Our target is an archaeal protein of the MoaD/ThiS family, from a Desulfurococcaceae archaeon. The site spans a strand, the helical surface beside it and the loop between them.

The target sequence, possibly one domain of the protein: MVKVRVTYIGSLADVLGLHTEVIEISSDNAVITVGELIKFLCLTRPSFKTFMGSVPLLHVFIDDKEASASDTLKEGDKVTLMPPLYEGG

The starting binder, a nanobody: QVQLQESGGGLVQAGGSLRLSCAASGNTLSSYIFGWYRQAPGKEREFVAGISSTATAYADSVKGRFTISRDNAKNTVYLQMNSLKPEDTAVYYCAALPASDDDMYWGQGTQVTVSS

Backbone model:
């Protein structure tokens, strides 16, 4: 069981109508990757999935450090999702 | 291209069980993430459960009662629903996501009706 707190920044928070939530995921090894978290967010929130298609990329931070899809998450980690403020079309 | 076919819905008394199946057509679906959703009349569609190759997640309202599983050899995802309640009455949809930047694929839905 892995619980992470996800915080949404800027227009992403506006589209979702919330700024933060706790995501709970069960894993055989009690570890998930950032990429897996993103996929589960796409499943839990269709508007998140739609927003992902409207931006060229999404910045992900674990605590204060930017992370990549292969980085792992553990119980209690804080994840911040930030779209580009000016990027896109 | 992925096609999804749900089955297993029906009428059941409260406290009963049903098992939904979602047969996926396509090659090499092992990397896909699958989900079950439901929509009751007059309500928004809501996430029920999701499964990746290594992990599962559940909505709070079904945790401990529903179990999602998959059989990669059959390209089929299951939702075992136990201790059913009238508020579980809804159309249940299967969905698949190949990668986070791909479109979601949706099934046609299967009706589950729980009588008190």
């Amino acid at each position: 069981m892995v619980k992470v707190r996800v915080t949404y920044i800027g227009s992403l928070a506006d589209v979702l109508g919330l700024h933060t939530e706790v995501i709970e995921i069960s894993s055989d090894n009690a570890v998930i990757t950032v990429g897996e978290l993103i996929k589960f967010l796409c499943l839990t929130r269709p508007s998140f999935k739609t927003f992902m298609g409207s931006v060229p990329l999404l910045h992900v931070f674990i605590d204060d450090k930017e992370a990549s899809a292969s980085d792992t998450l553990k119980e209690g980690d804080k994840v911040t999702l930030m779209p580009p403020l000016y990027e896109g079309g | 291209q992925v096609q999804l076919q749900e089955s297993g819905g029906g009428l059941v008394q409260a406290g009963g069980s049903l098992r939904l199946s979602c047969a996926a057509s396509g090659n090499t679906l092992s990397s896909y993430i699958f989900g079950w959703y439901r929509q009751a009349p007059g309500k928004e569609r809501e996430f029920v459960a999701g499964i990746s190759s290594t992990a599962t997640a559940y909505a709070d309202s079904v945790k401990g009662r529903f179990t999602i599983s998959r059989d990669n050899a059959k390209n089929t995802v299951y939702l075992q629903m136990n201790s059913l309640k009238p508020e579980d009455t809804a159309v249940y949809y299967c969905a698949a996501l190949p990668a986070s930047d791909d479109d979601m694929y949706w099934g046609q839905g299967t009706q589950v009706t729980v009588s008190s």

Numbering runs sequentially along each chain and follows no antibody scheme. All structures and outcomes here come from computation, not experiment.

At the start, the binder's Ile33, Tyr37, Phe47, Leu97 and Met104 surround the target's Leu43. CDR2 covers the target's Phe40 and hydrogen bonds to its Ser26 and Glu36, while CDR3 reaches its Lys49. Each mutant is made from, and compared with, the best design so far, which we call the incumbent.

## Mutant 1

Owing to F34M+I51T+S52N+D101S, the predicted complex weakens sharply. The binder's Ser52 rests against the target's Phe40, while the other three residues only graze the target. Asparagine may crowd that ring, but the mutant has no reliable pose in which to check. We keep the starting design.

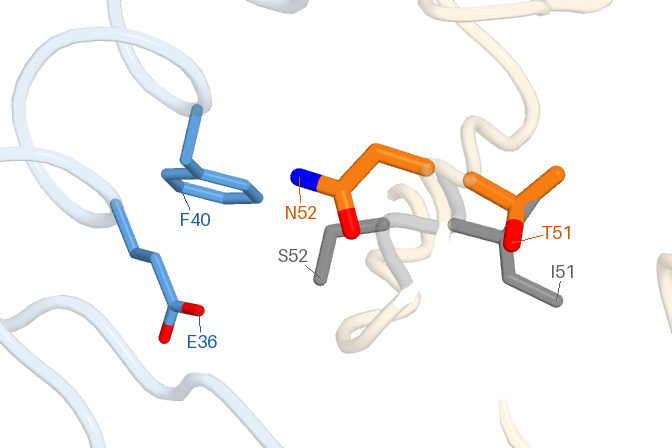
S52N and I51T near the target's Glu36 and Phe40, with old side chains in gray, new ones in orange and target residues in blue. Here and below, any dashes link polar atoms that lie close in one sampled model; the discussion ignores those that don't recur across predictions.

## Mutant 2

Next comes D102V, and the predicted direction of binding is downward. Valine keeps the backbone hydrogen bond to the target's Lys49, but the binder's Ser100 loses its own, and Leu97 trades the target's Leu43 for Lys39. CDR3 seems to settle differently, so the change is dropped.

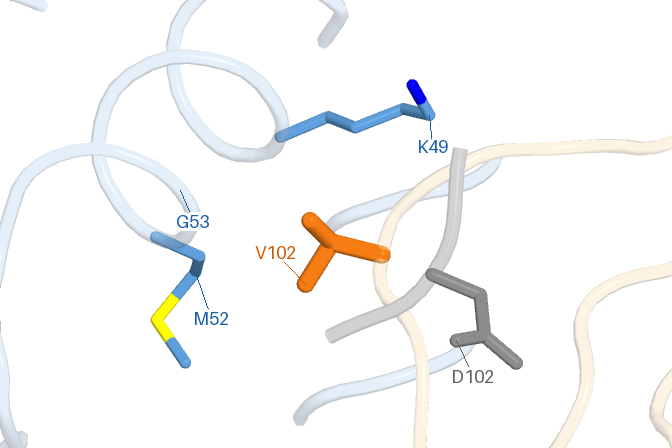
D102V beside the target's Lys49, Met52 and Gly53.

## Mutant 3

With S31G+A99L+D102V in place, predicted binding rises. The binder's Val102 now lies against the target's Met52, a good nonpolar match, instead of bonding to Lys49. Leu99 and Asp101 gain backbone hydrogen bonds to the target's Lys39, and Leu97 adds packing there. Gly31 makes no lasting contact, and Ser100 and Met104 each lose one.

D102V alone was unfavorable, so the gain presumably needs one or both of its companions. This mutant becomes the incumbent.

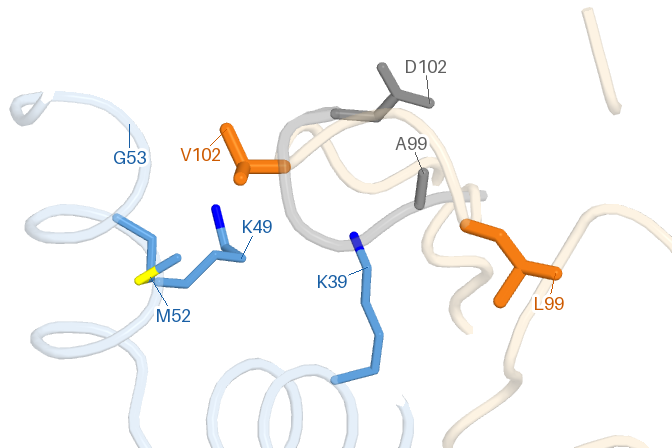
D102V and A99L with the target's Lys39, Lys49, Met52 and Gly53.

## Mutant 4

If S52W+T56F+V102E is made, binding is likely to be much poorer, and no dependable pose emerges. In the incumbent, the binder's Ser52 bonds to the target's Glu36 and touches Phe40, while Thr56 pairs its backbone with Ser26. Two aromatic rings may not fit here, and glutamate puts a charge where valine met the target's Met52. We discard all three.

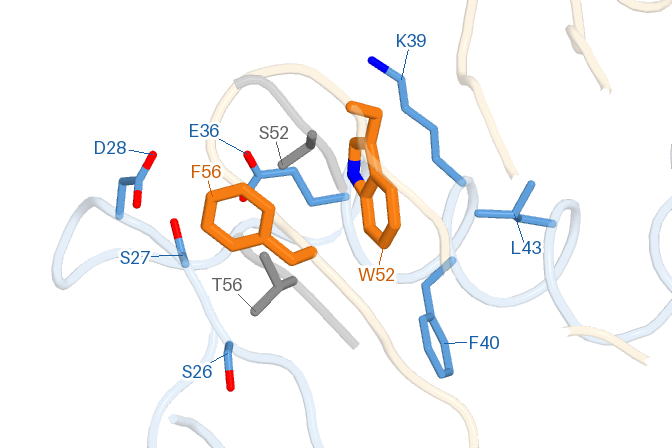
S52W and T56F near the target's Ser26, Glu36 and Phe40.

## Mutant 5

The I33N+S52L+L97G+L99R mutant is predicted to be a far worse binder than the incumbent, which stays. The binder's Ile33 and Leu97 both cover the target's Lys39 and Leu43, and asparagine and glycine would give up much of that nonpolar surface. Leu52 also lacks serine's hydroxyl, and Arg99 could repel the target's lysine. Without a credible pose, these remain inferences.

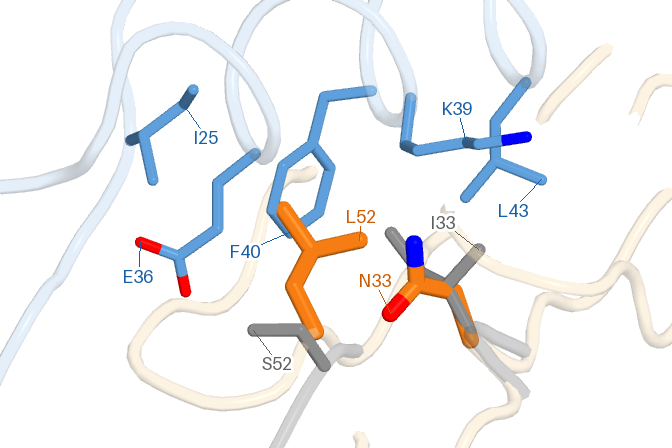
I33N and S52L laid onto the incumbent's pose, near the target's Glu36, Lys39, Phe40 and Leu43.

## Mutant 6

As for A57L, the binder ends up binding better in the prediction. Its Ala57 touched only the target's Phe40, whereas leucine also reaches Ile25 and Thr44. The longer side chain appears to fill a largely nonpolar space between strand and helix. This single change earns the credit and joins the incumbent.

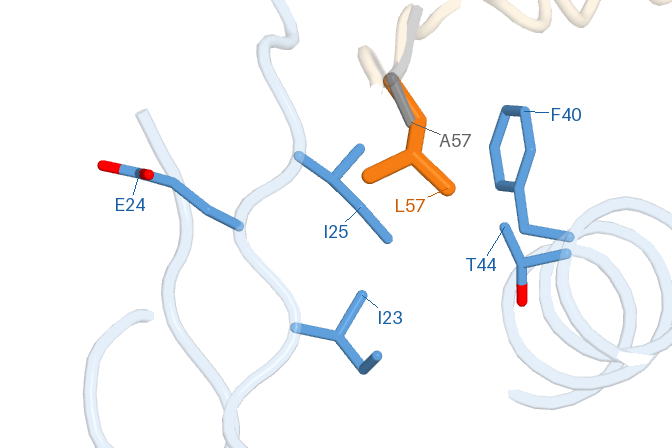
A57L among the target's Ile25, Phe40 and Thr44.

## Mutant 7

Owing to I51F+A55T+P98E+V102L, the modelled complex weakens greatly and has no trustworthy pose. The binder's Pro98 makes a backbone hydrogen bond to the target's Lys39, and removing its ring may loosen CDR3. The other changes add bulk near the target's Phe40 and Met52. We cannot separate their effects, and none is kept.

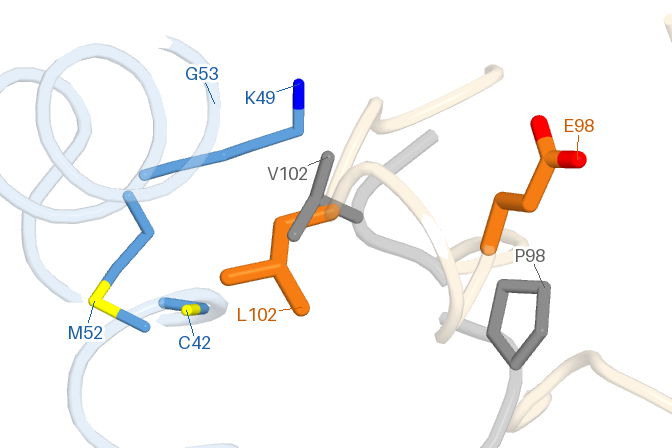
V102L and P98E near the target's Cys42, Lys49 and Met52.

## Mutant 8

For G35K+L97R+D101E, predicted binding heads steeply downward, leaving no convincing pose. The binder's Leu97 packs against the target's Leu43 and Lys39, and Gly35 just brushes Leu43. Two long, positive side chains probably suit neither that leucine nor the lysine nearby. The incumbent stands.

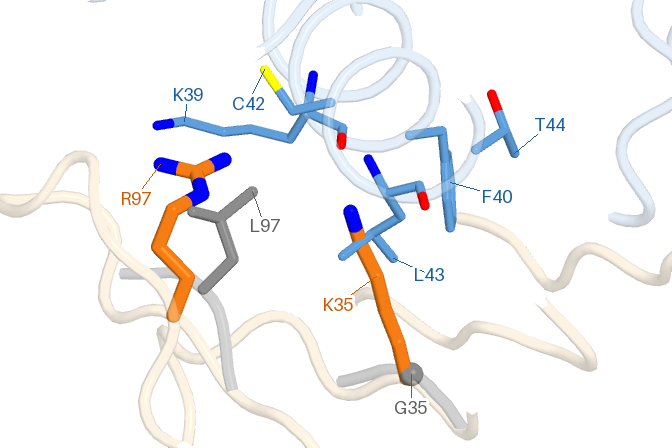
L97R and G35K laid onto the incumbent's pose, near the target's Lys39, Phe40 and Leu43.

## Mutant 9

With S100T in place, predicted binding stays about level. Serine and threonine alike only skim the target's Lys39, so the extra methyl group has little to do. The binder's Val102 picks up the target's Gly53 without clear benefit, and the incumbent is unchanged.

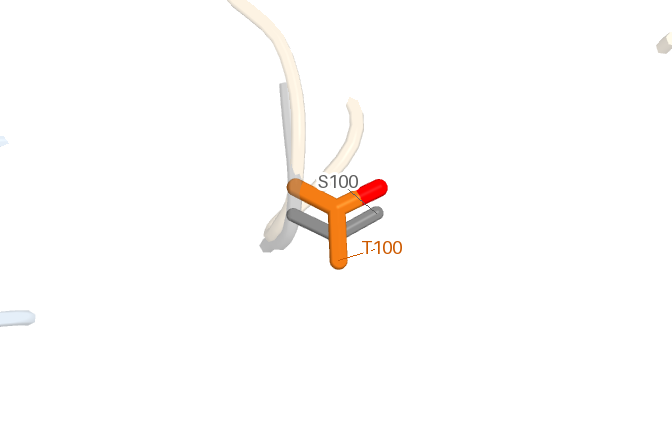
S100T, with no target residue close enough to be drawn.

## Mutant 10

If F34M+T54H+S100T+D101N is made, binding is likely to be better. The binder's His54 keeps threonine's hydrogen bond to the target's Glu36 but loses a backbone bond to Ser27. Asn101 still bonds to the target's Lys39, Met34 and Thr100 stay marginal, and Val102 gains packing against Lys49.

These modest shifts do not clearly explain the gain, though S100T alone did little. All four changes go forward.

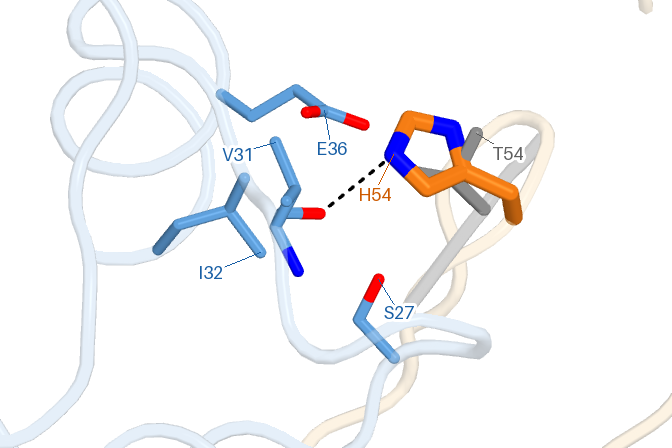
T54H with the target's Ser27, Val31, Ile32 and Glu36.

## Mutant 11

The G35F+G50S+L57F mutant is expected to bind far worse than the incumbent, and its pose is uncertain. The binder's Leu57 fits against the target's Ile25 and Phe40, where a rigid ring may be too large. Both glycines make little or no contact, but they may leave room that side chains would take away. We set this mutant aside.

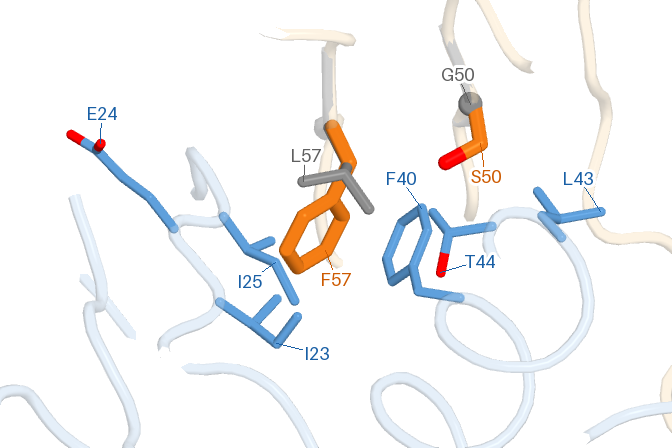
L57F and G50S laid onto the incumbent's pose, near the target's Ile25, Phe40 and Leu43.

## Mutant 12

As for L57N+L97Y+M104S, the binder ends up with much weaker predicted binding and no settled pose. Three nonpolar contacts are altered together: the binder's Leu57 with the target's Ile25 and Phe40, Leu97 with Lys39 and Leu43, and Met104 with Lys49. Asparagine and serine are probably too polar, and tyrosine too bulky. Nothing carries over.

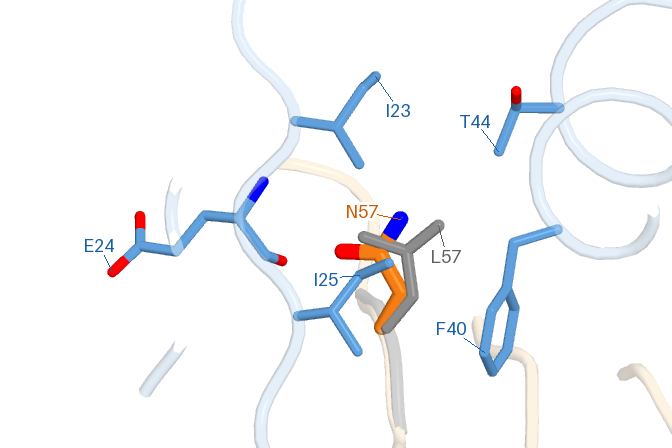
L57N laid onto the incumbent's pose, near the target's Ile25, Phe40 and Thr44.

## Mutant 13

Owing to I33M+A55I+L97P+V102P, the computed complex weakens severely, and the binder cannot be placed with confidence. Proline restricts the backbone and has no amide hydrogen, so two of them could disturb CDR3's hold on the target's Lys39 and Lys49. Isoleucine may also overfill the space by the target's Ser27 and Phe40. We retain the incumbent.

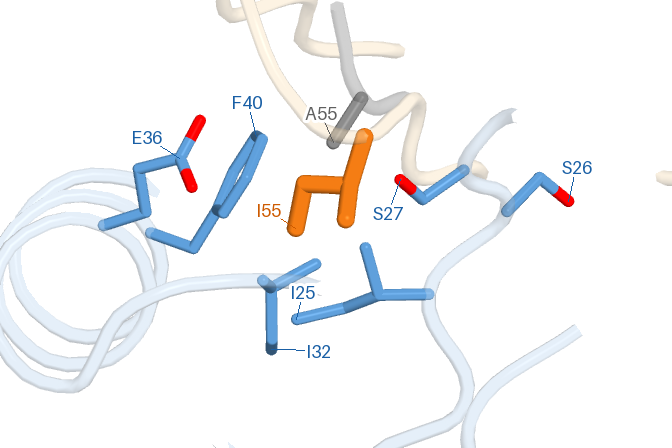
A55I laid onto the incumbent's pose, near the target's Ser27, Ile32 and Phe40.

## Mutant 14

For M34V+G50T+S52R+N101Q, the predicted direction is strongly downward, with no reliable pose. Arginine might seem a natural partner for the target's Glu36. But the binder's small Ser52 already bonds to it while tucked against Phe40, so room may matter more than charge. The other changes could contribute too, and all are dropped.

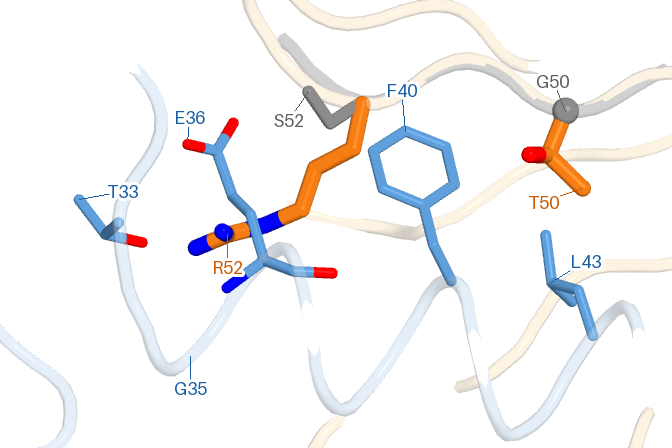
S52R and G50T laid onto the incumbent's pose, near the target's Glu36, Phe40 and Leu43.

## Mutant 15

With A55T+T56S+N101Q in place, predicted binding falls a long way. The binder's Thr55 adds contacts with the target's Ile25 and Ile32, and Ser56 and Gln101 keep their backbone bonds. Yet His54 loses the target's Glu36, Ser52 loses Phe40, and Val102 loses its packing against Lys49.

Perhaps the larger residue at 55 displaces CDR2. New contacts at one position can come with losses elsewhere, and the incumbent stays.

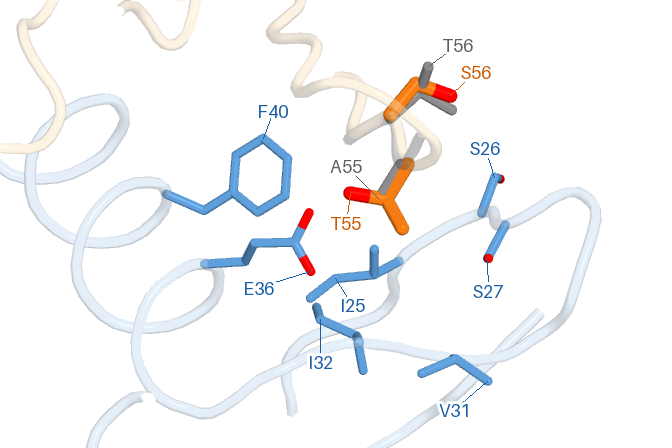
A55T and T56S with the target's Ile25, Ser26, Ser27, Ile32 and Phe40.

## Mutant 16

If G35V+S52I+T56N+L97K is made, binding is likely to be far poorer, with no believable pose. Isoleucine cannot make the hydrogen bond from the binder's Ser52 to the target's Glu36, and Lys97 would bring a charge up to the target's Leu43 and Lys39. Either could be costly, and we keep none of these changes.

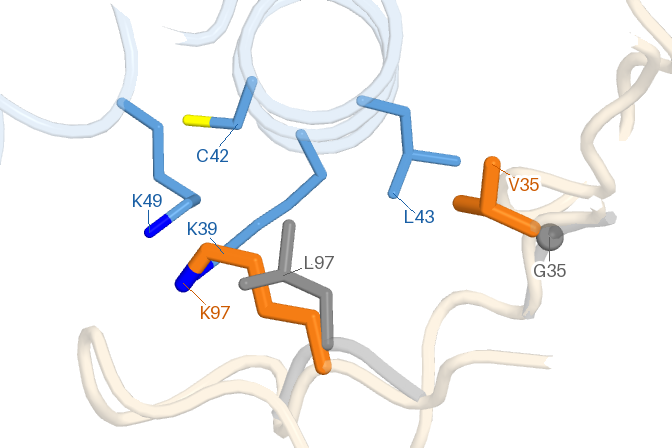
L97K and G35V laid onto the incumbent's pose, near the target's Lys39, Leu43 and Lys49.

## What this target wants

The best design is mutant 10, carrying S31G+F34M+T54H+A57L+A99L+S100T+D101N+D102V. It is predicted to bind far better than the start, through a confidently modelled interface.

Its sequence: QVQLQESGGGLVQAGGSLRLSCAASGNTLSGYIMGWYRQAPGKEREFVAGISSHATLYADSVKGRFTISRDNAKNTVYLQMNSLKPEDTAVYYCAALPLTNVDMYWGQGTQVTVSS

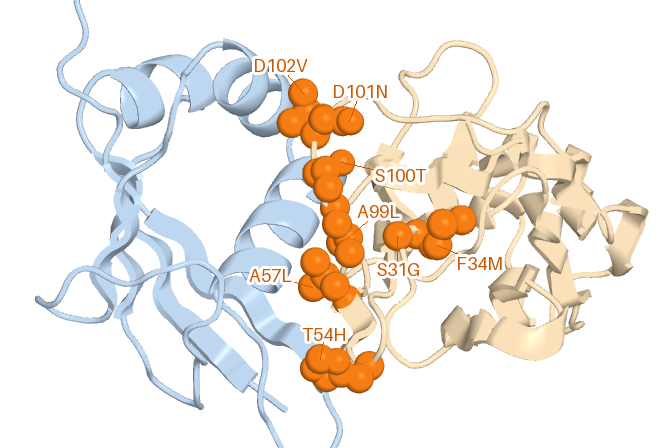
The whole final complex, with the target in pale blue, the binder in pale orange and side chains that differ from the start as orange spheres.

The predictions favor a nonpolar center, with the binder's Ile33, Tyr37, Phe47 and Leu97 around the target's Leu43, and Tyr37 also bonding to its backbone. Leucine at 57, against the target's Ile25 and Phe40, is the one gain traced to a single change.

Around that center, they favor a small Ser52 and Ala55 by the target's Phe40, with Ser52 and His54 hydrogen bonding to Glu36. The binder's Thr56 pairs its backbone with the target's Ser26, and Lys63 forms a salt bridge with Glu24. In CDR3, Pro98 and Asn101 make backbone bonds to the target's Lys39, Met104 lies along Lys49, and Val102 meets Lys49 and Met52, although that valine appears only in company among the improvements.

The predictions argue against larger residues at binder positions 35, 50, 52 and 55, against replacing Leu97, and against polar or aromatic residues at 57. Those warnings all come from mutants with several changes, so they describe patterns and do not establish the cost of any one substitution.